# Substitutions in a nanobody designed against a YlxP-like protein

The target is a YlxP-like protein from Clostridia, possibly a single domain of it: MNVGILKVEIYLGDTFSLKDKRSVVKSVIERLKGKLNLSVAEVERQDDLRFAVIGISCVSSSKTHADSQLESALNFLEEDGRFFVQNIEREVFSF

The starting binder is a nanobody (VHH): QVQLVETGGGLVQPGGSLRLSCTASGFNFHYNAMNWVRQAPGKGLEWLSSIGPRSGKTLYADSVKGRFTISRDNAKNTLYLQMNSLQPDDTAVYFCAKFPGVRDLDEVEYWGQGTQVTVSS

Computed backbone of the complex, before any changes:
């Protein structure tokens, strides 16, 4: 069993309200879940208007496939013009 | 054990160009956005530019936009700043930096010792 985990910190800018941040973060989470079939949540910095931290996981019988799913998630996030990806923590491991 | 080492500074005439390099070690360079900042004599720190972990997106301060270009080579753990059309007020010590957040000079996690850039005739 192979598990992929990904934690991504995004910078939203200095002009966001909490309502605007929550709308962007919700949109990102729903699109990652719907388009890529990943487990996704906001995991840190919920009270910071400028940043969000998105946690992502997947499970696969293939280490290469798990890694490819995380790569797809990163490409999806990096294509979004609403924010800047600033930090990535990523691991694929076997149990 | 984190190290950031800037090189490529020097004396250049107005209108000239320099390319700065920053070699990183002791952390996962390709997982982190990287930044250039500078400090002019007797001034505070000025954020100049940021680049995303995978070279996808760049941000620039208005003061350097169009003249400076940030880039990175993740295979070499190296950050670059190409500086064109240099002016005397670009004279400063230039630092590469790892922040927890873009443009967050109050929370600088790591930076190097800097490289001096002097623009003078």
């Amino acid at each position: 069993m192979n598990v992929g985990i990904l934690k991504v910190e995004i910078y939203l800018g200095d002009t966001f309200s909490l309502k605007d941040k929550r709308s962007v973060v919700k949109s990102v989470i729903e699109r990652l879940k719907g388009k890529l079939n990943l487990s996704v949540a906001e995991v840190e910095r919920q009270d910071d208007l400028r940043f969000a931290v998105i946690g992502i996981s997947c499970v696969s019988s293939s280490k290469t496939h798990a890694d490819s799913q995380l790569e797809s998630a990163l490409n999806f996030l990096e294509e979004d013009g609403r924010f800047f990806v600033q930090n990535i923590e990523r691991e694929v491991f076997s149990f | 054990q984190v190290q950031l080492v800037e090189t490529g500074g020097g004396l250049v005439q107005p209108g000239g160009s320099l390319r700065l390099s920053c070699t990183a070690s002791g952390f996962n360079f390709h997982y982190n956005a990287m930044n250039w900042v500078r400090q002019a004599p007797g001034k505070g720190l000025e954020w100049l530019s940021s680049i995303g972990p995978r070279s996808g997106k760049t941000l620039y301060a208005d003061s350097v936009k169009g003249r400076f270009t940030i880039s990175r080579d993740n295979a070499k753990n190296t950050l670059y700043l190409q500086m064109n059309s240099l002016q005397p007020d670009d004279t400063a010590v230039y630092f590469c930096a790892k922040f927890p957040g873009v443009r967050d000079l109050d929370e600088v996690e790591y930076w190097g010792q800097g490289t001096q850039v002097t623009v003078s005739s």

Residues are numbered sequentially along each chain, not by an antibody scheme. All structures and binding outcomes here are computer predictions, not measurements.

The site spans a target strand (F84 to R90), the preceding loop, a helix carrying E71, L74, N75 and E78, and a patch formed by E9, Y11, R45 and F51. In the binder's CDR1, Y31 and A33 form backbone hydrogen bonds with target I88 and Q86. CDR2 reaches the helix and target F84, while CDR3 lies by target Y11 and Q86.

1. G101D, in CDR3, is predicted to strengthen binding. Glycine only grazes target F51 and Q86, whereas aspartate rests against F51, hydrogen-bonds to Q86 and forms a salt bridge with target R45. These gains appear to outweigh the nearby negative charge of target E9. This variant becomes the best design so far.

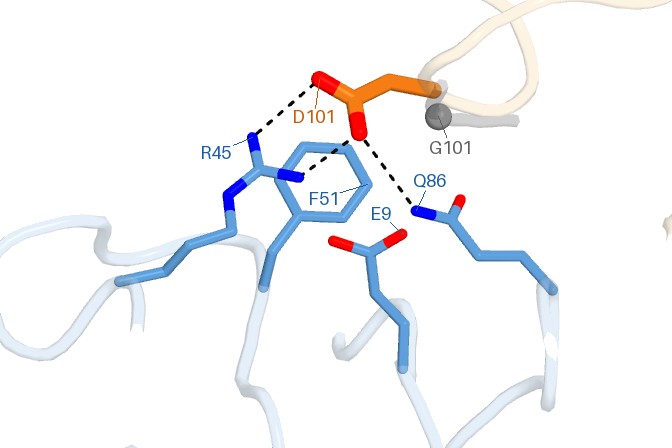
G101D is shown with the old side chain in gray, the new one in orange, and target E9, R45, F51 and Q86 in blue. Each close-up shows one of several predicted models, with close polar atoms joined by dashes; the text follows the consensus of the predictions, so the two can differ.

2. Y31F, in CDR1, leaves predicted binding about the same. Removing the hydroxyl costs the contact with target E89, but packing against target I88 and R90 survives, as does the backbone hydrogen bond. The hydroxyl seems to add little. Y31 stays.

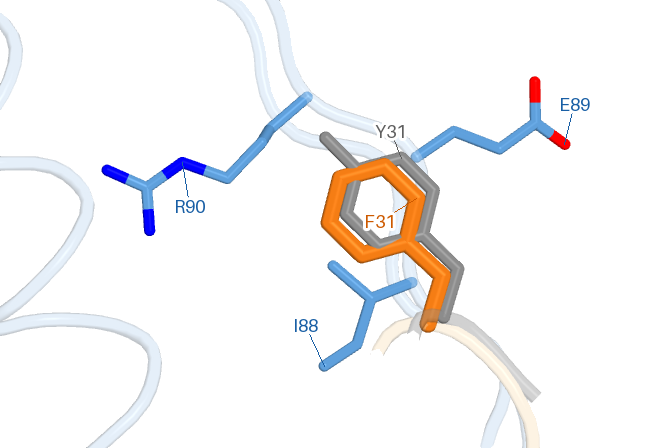
Y31F is shown with target I88, E89 and R90.

3. With N32T, also in CDR1, predicted binding is essentially unchanged. Both side chains merely brush target Q86 and N87, so there is probably little to gain or lose. The substitution is not kept.

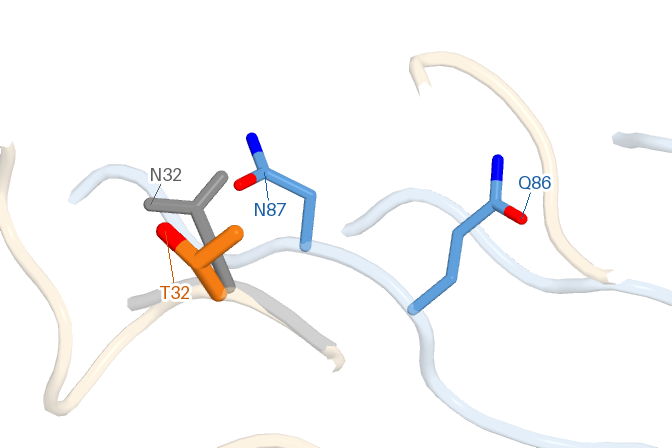
N32T appears beside target Q86 and N87.

4. The CDR2 substitution G52A is predicted to strengthen binding. Glycine hardly reaches target F84 and V85, but alanine's methyl group sits against F84, plausibly filling a small hydrophobic gap. Binder K57 also moves a hydrogen bond from the backbone of target D80 to that of G81 and settles against F83. A52 joins D101 in the best design so far.

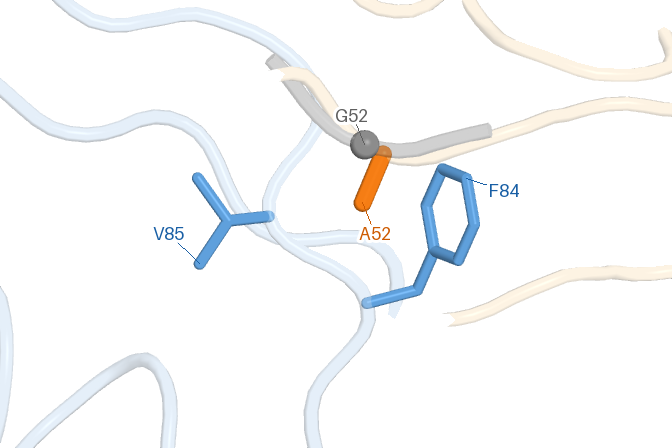
G52A is drawn with target F84 and V85.

5. The reversion D101G is predicted to weaken binding. It removes the salt bridge to target R45, the hydrogen bond to Q86 and most of the contact with F51. The aspartate thus seems to remain useful with A52 present, and it is retained.

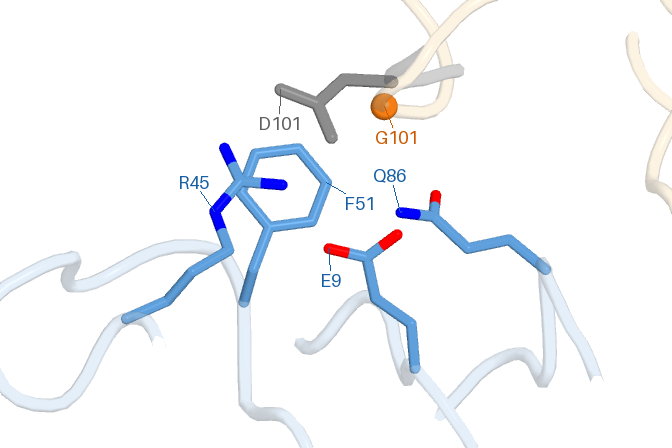
D101G is shown with target E9, R45, F51 and Q86.

6. R54Y, in CDR2, is predicted to weaken binding greatly. Arginine forms salt bridges with target E71 and E78 and a hydrogen bond with N75. Tyrosine loses these while still lying against target L74, E78 and I88. Packing alone is apparently insufficient: this acidic helix seems to suit a positive charge, despite nearby target R90. R54 stays.

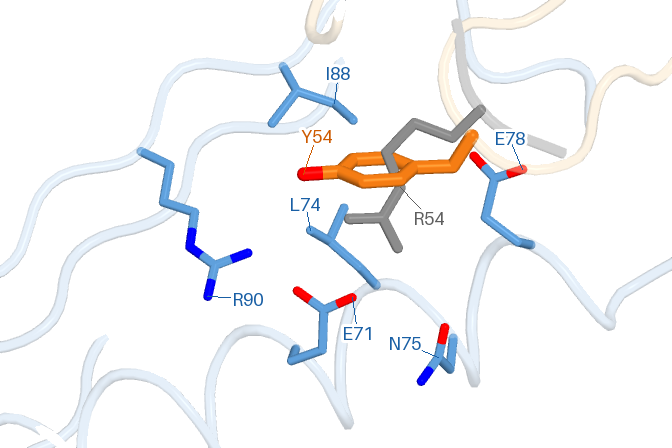
R54Y appears with target E71, L74, N75, E78, I88 and R90.

7. At the neighboring position, S55K is predicted to weaken binding. Serine nestles against target E78, while lysine gives up that contact for a hydrogen bond to target N75. Its charge finds no salt bridge, so the long, flexible chain may cost more than it returns. Serine is kept.

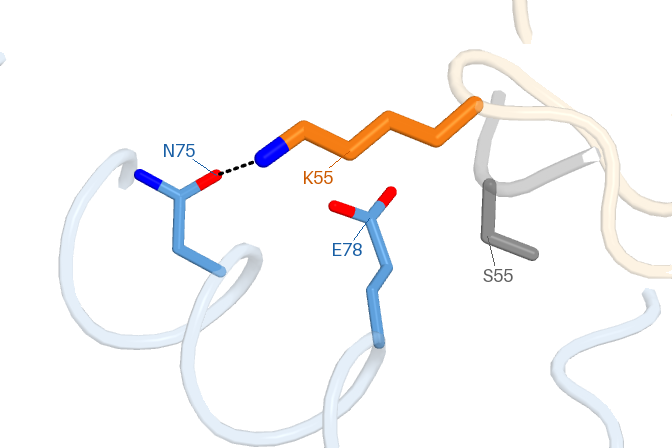
S55K is drawn beside target N75 and E78.

8. L59Y, in CDR2, is predicted to weaken binding sharply. Leucine fits against both target Y11 and F84, whereas tyrosine meets only F84. A bulky, rigid ring may fit poorly beside these aromatic residues. The variant is dropped.

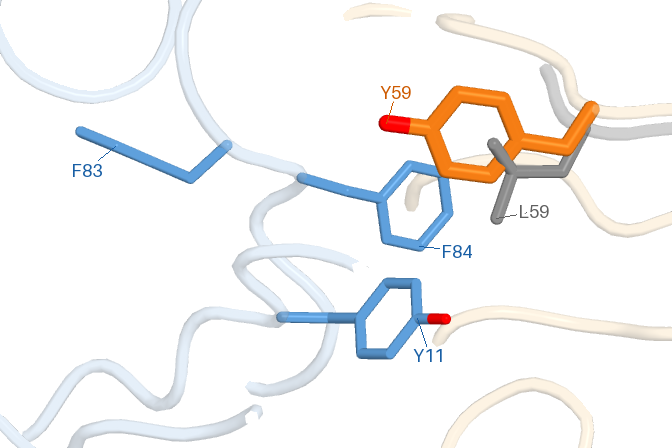
L59Y is shown with target Y11, F83 and F84.

9. At the same position, L59F is also predicted to weaken binding greatly. Phenylalanine keeps leucine's contacts with target Y11 and F84, so those contacts do not explain the loss. Taken together, the two variants suggest a problem with ring size or shape, rather than with tyrosine's hydroxyl. L59 remains.

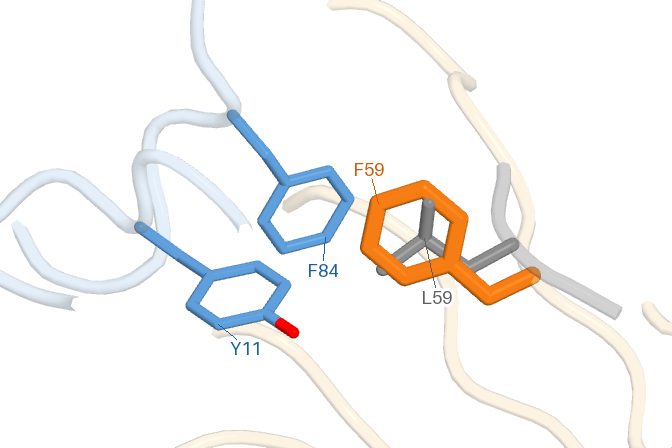
L59F appears beside target Y11 and F84.

10. Together, A52R, R54E and K57I in CDR2 are predicted to weaken binding severely. The variant cannot be placed reliably on the target, so its contacts are unknown. Arginine may crowd target F84, glutamate may repel target E71 and E78, and isoleucine's side chain cannot make lysine's hydrogen bonds to the target loop. No substitution can be singled out, and none is kept.

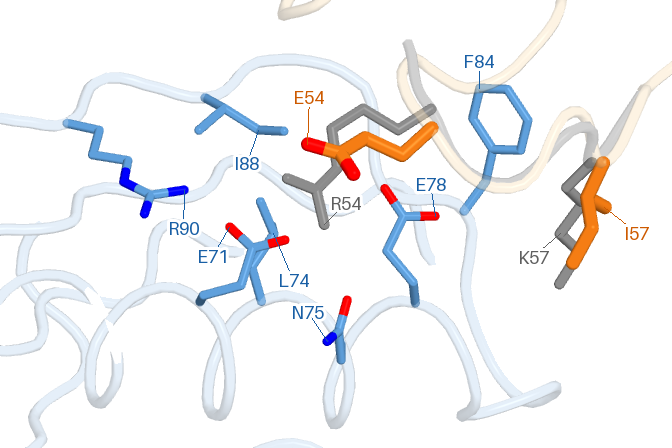
R54E and K57I are drawn with target E71, L74, N75, E78, F84, I88 and R90.

11. L105V, in CDR3, makes no appreciable difference to predicted binding. Neither side chain stays in contact with the target. Binder K57 again switches partners along the target loop, suggesting that such shifts matter little by themselves. The best design so far keeps L105.

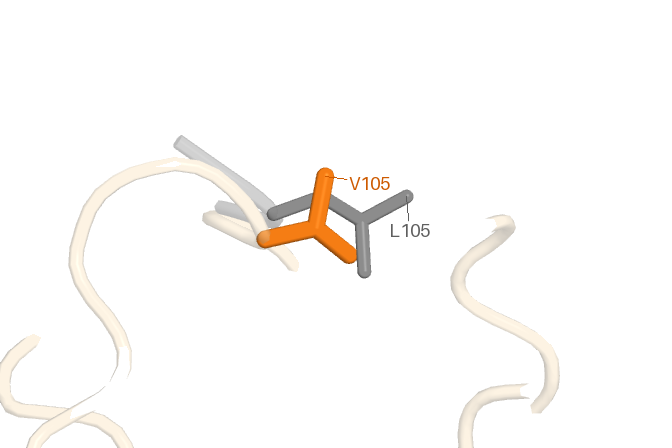
L105V is shown with no target residue close enough to draw.

12. T58A in CDR2, combined with F99L and P100K in CDR3, is predicted to strengthen binding. Both before and after, position 58 only skims target F84, position 99 makes no lasting contact, and the backbone at 100 hydrogen-bonds to target Q86. Binder S50 gains contact with F84, but binder P53 loses contact with Q86, and K100 brings a positive charge near target R45. The contacts do not clearly explain the gain, and no single substitution can take credit. All three enter the best design so far.

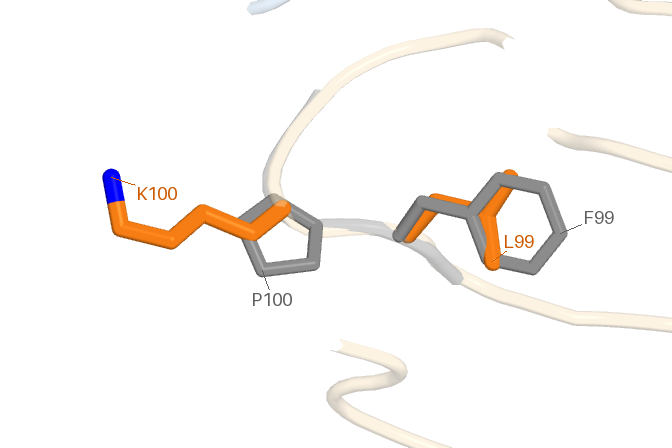
P100K and F99L are shown with no target residue near enough to draw.

13. The combination of N32E, S50E and R103G, one in each CDR, is predicted to weaken binding. Position 32 still just brushes target Q86 and N87, and position 50 still meets target F84, but glycine loses R103's contact with target Y11. Binder A33 also parts from F84. Lost packing or a charge beside that hydrophobic ring could be responsible. The variant is set aside.

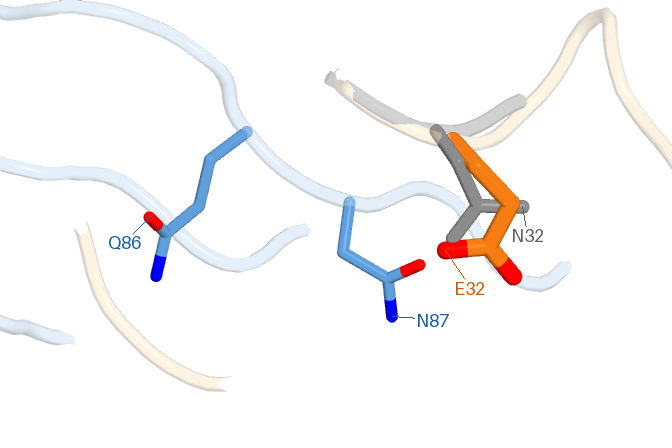
N32E is drawn with target Q86 and N87.

14. S50M, I51L and D101G together are predicted to weaken binding greatly. Position 50 keeps its contact with target F84, and position 51 remains marginal. Glycine forfeits aspartate's bonds to target R45 and Q86, while binder A33 and P53 lose contact with target F84 and V85, respectively. Variant 5 suggests that D101G explains part of the loss, and the other substitutions may add to it. None is carried forward.

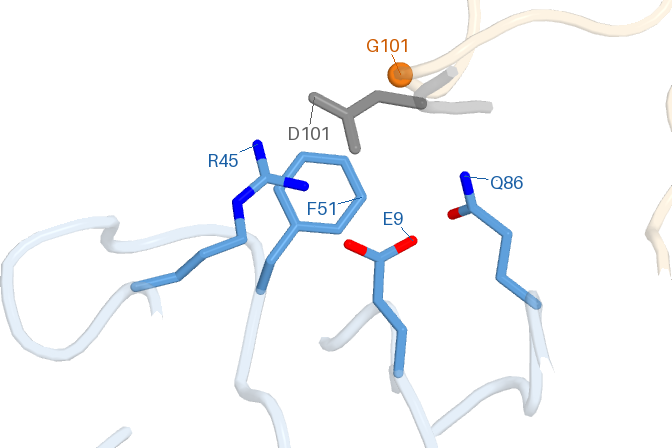
D101G appears with target E9, R45, F51 and Q86.

15. K100R, in CDR3, is predicted to leave binding much as it is. Arginine gains a salt bridge with target E9 but remains near the positive target R45, and the backbone hydrogen bond to target Q86 disappears. Gain and loss may cancel. K100 stays.

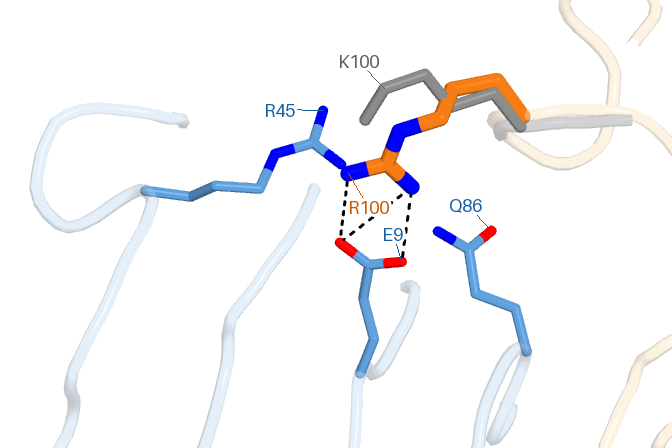
K100R is shown beside target E9, R45 and Q86.

16. With I51M, in CDR2, predicted binding holds steady. Methionine, like isoleucine, scarcely reaches target F84, consistent with a minor role at the interface. I51 is retained.

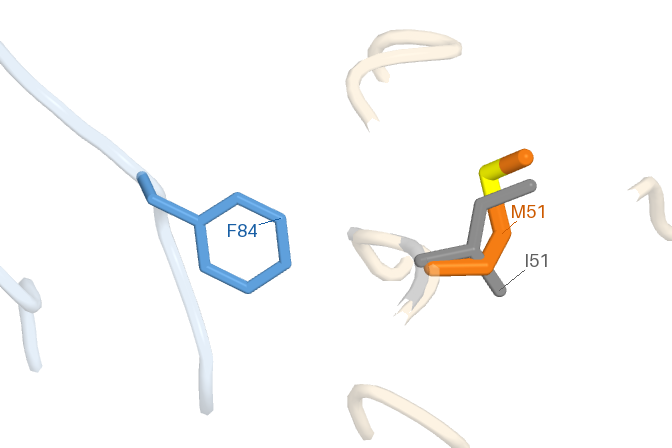
I51M is drawn with target F84.

17. L59W, D101H and V102M together are predicted to weaken binding substantially. Tryptophan keeps contact with target F84 but loses Y11. Histidine hydrogen-bonds to target E9 and R45, but lacks aspartate's salt bridge and its contacts with F51 and Q86. Methionine lies against Y11 and Q86, without valine's F84 contact or backbone hydrogen bond. The result fits the earlier aromatic substitutions at 59, although any of these changes could contribute. The variant is not kept.

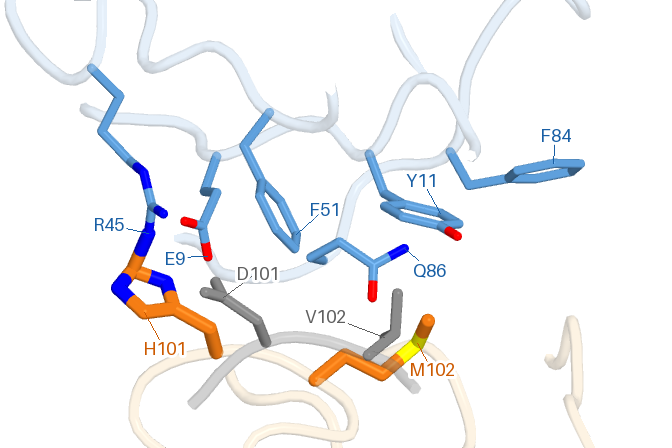
D101H and V102M appear with target E9, Y11, R45, F51, F84 and Q86.

The best design overall is variant 12, which carries G52A, T58A, F99L, P100K and G101D. Its interface is modelled with confidence, and it is predicted to bind far more strongly than the starting nanobody.

Its sequence is: QVQLVETGGGLVQPGGSLRLSCTASGFNFHYNAMNWVRQAPGKGLEWLSSIAPRSGKALYADSVKGRFTISRDNAKNTLYLQMNSLQPDDTAVYFCAKLKDVRDLDEVEYWGQGTQVTVSS

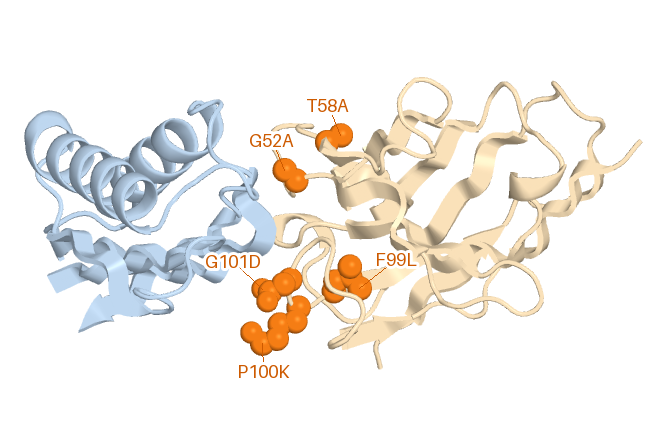
The whole final complex shows the target in pale blue, the binder in pale orange, and side chains that differ from the start as orange spheres.

Against this target, the predictions favor a binder that pairs its backbone with the target strand through positions 31 and 33 and surrounds target F84 with modestly sized nonpolar side chains. Alanine suits binder position 52, while L59 and V102 each span target F84 and Y11. Charges are favored where they find partners: arginine at binder position 54 for target E71 and E78, and aspartate at 101 for target R45 and Q86. Binder K57 supplies hydrogen bonds to the target loop's backbone. Binder A58, L99 and K100 are supported only as a group, and conservative substitutions at 31, 32, 51 and 105 change little.

The predictions argue against aromatic residues at binder position 59, lysine at 55, a return to glycine at 101, and giving up the positive charge at 54.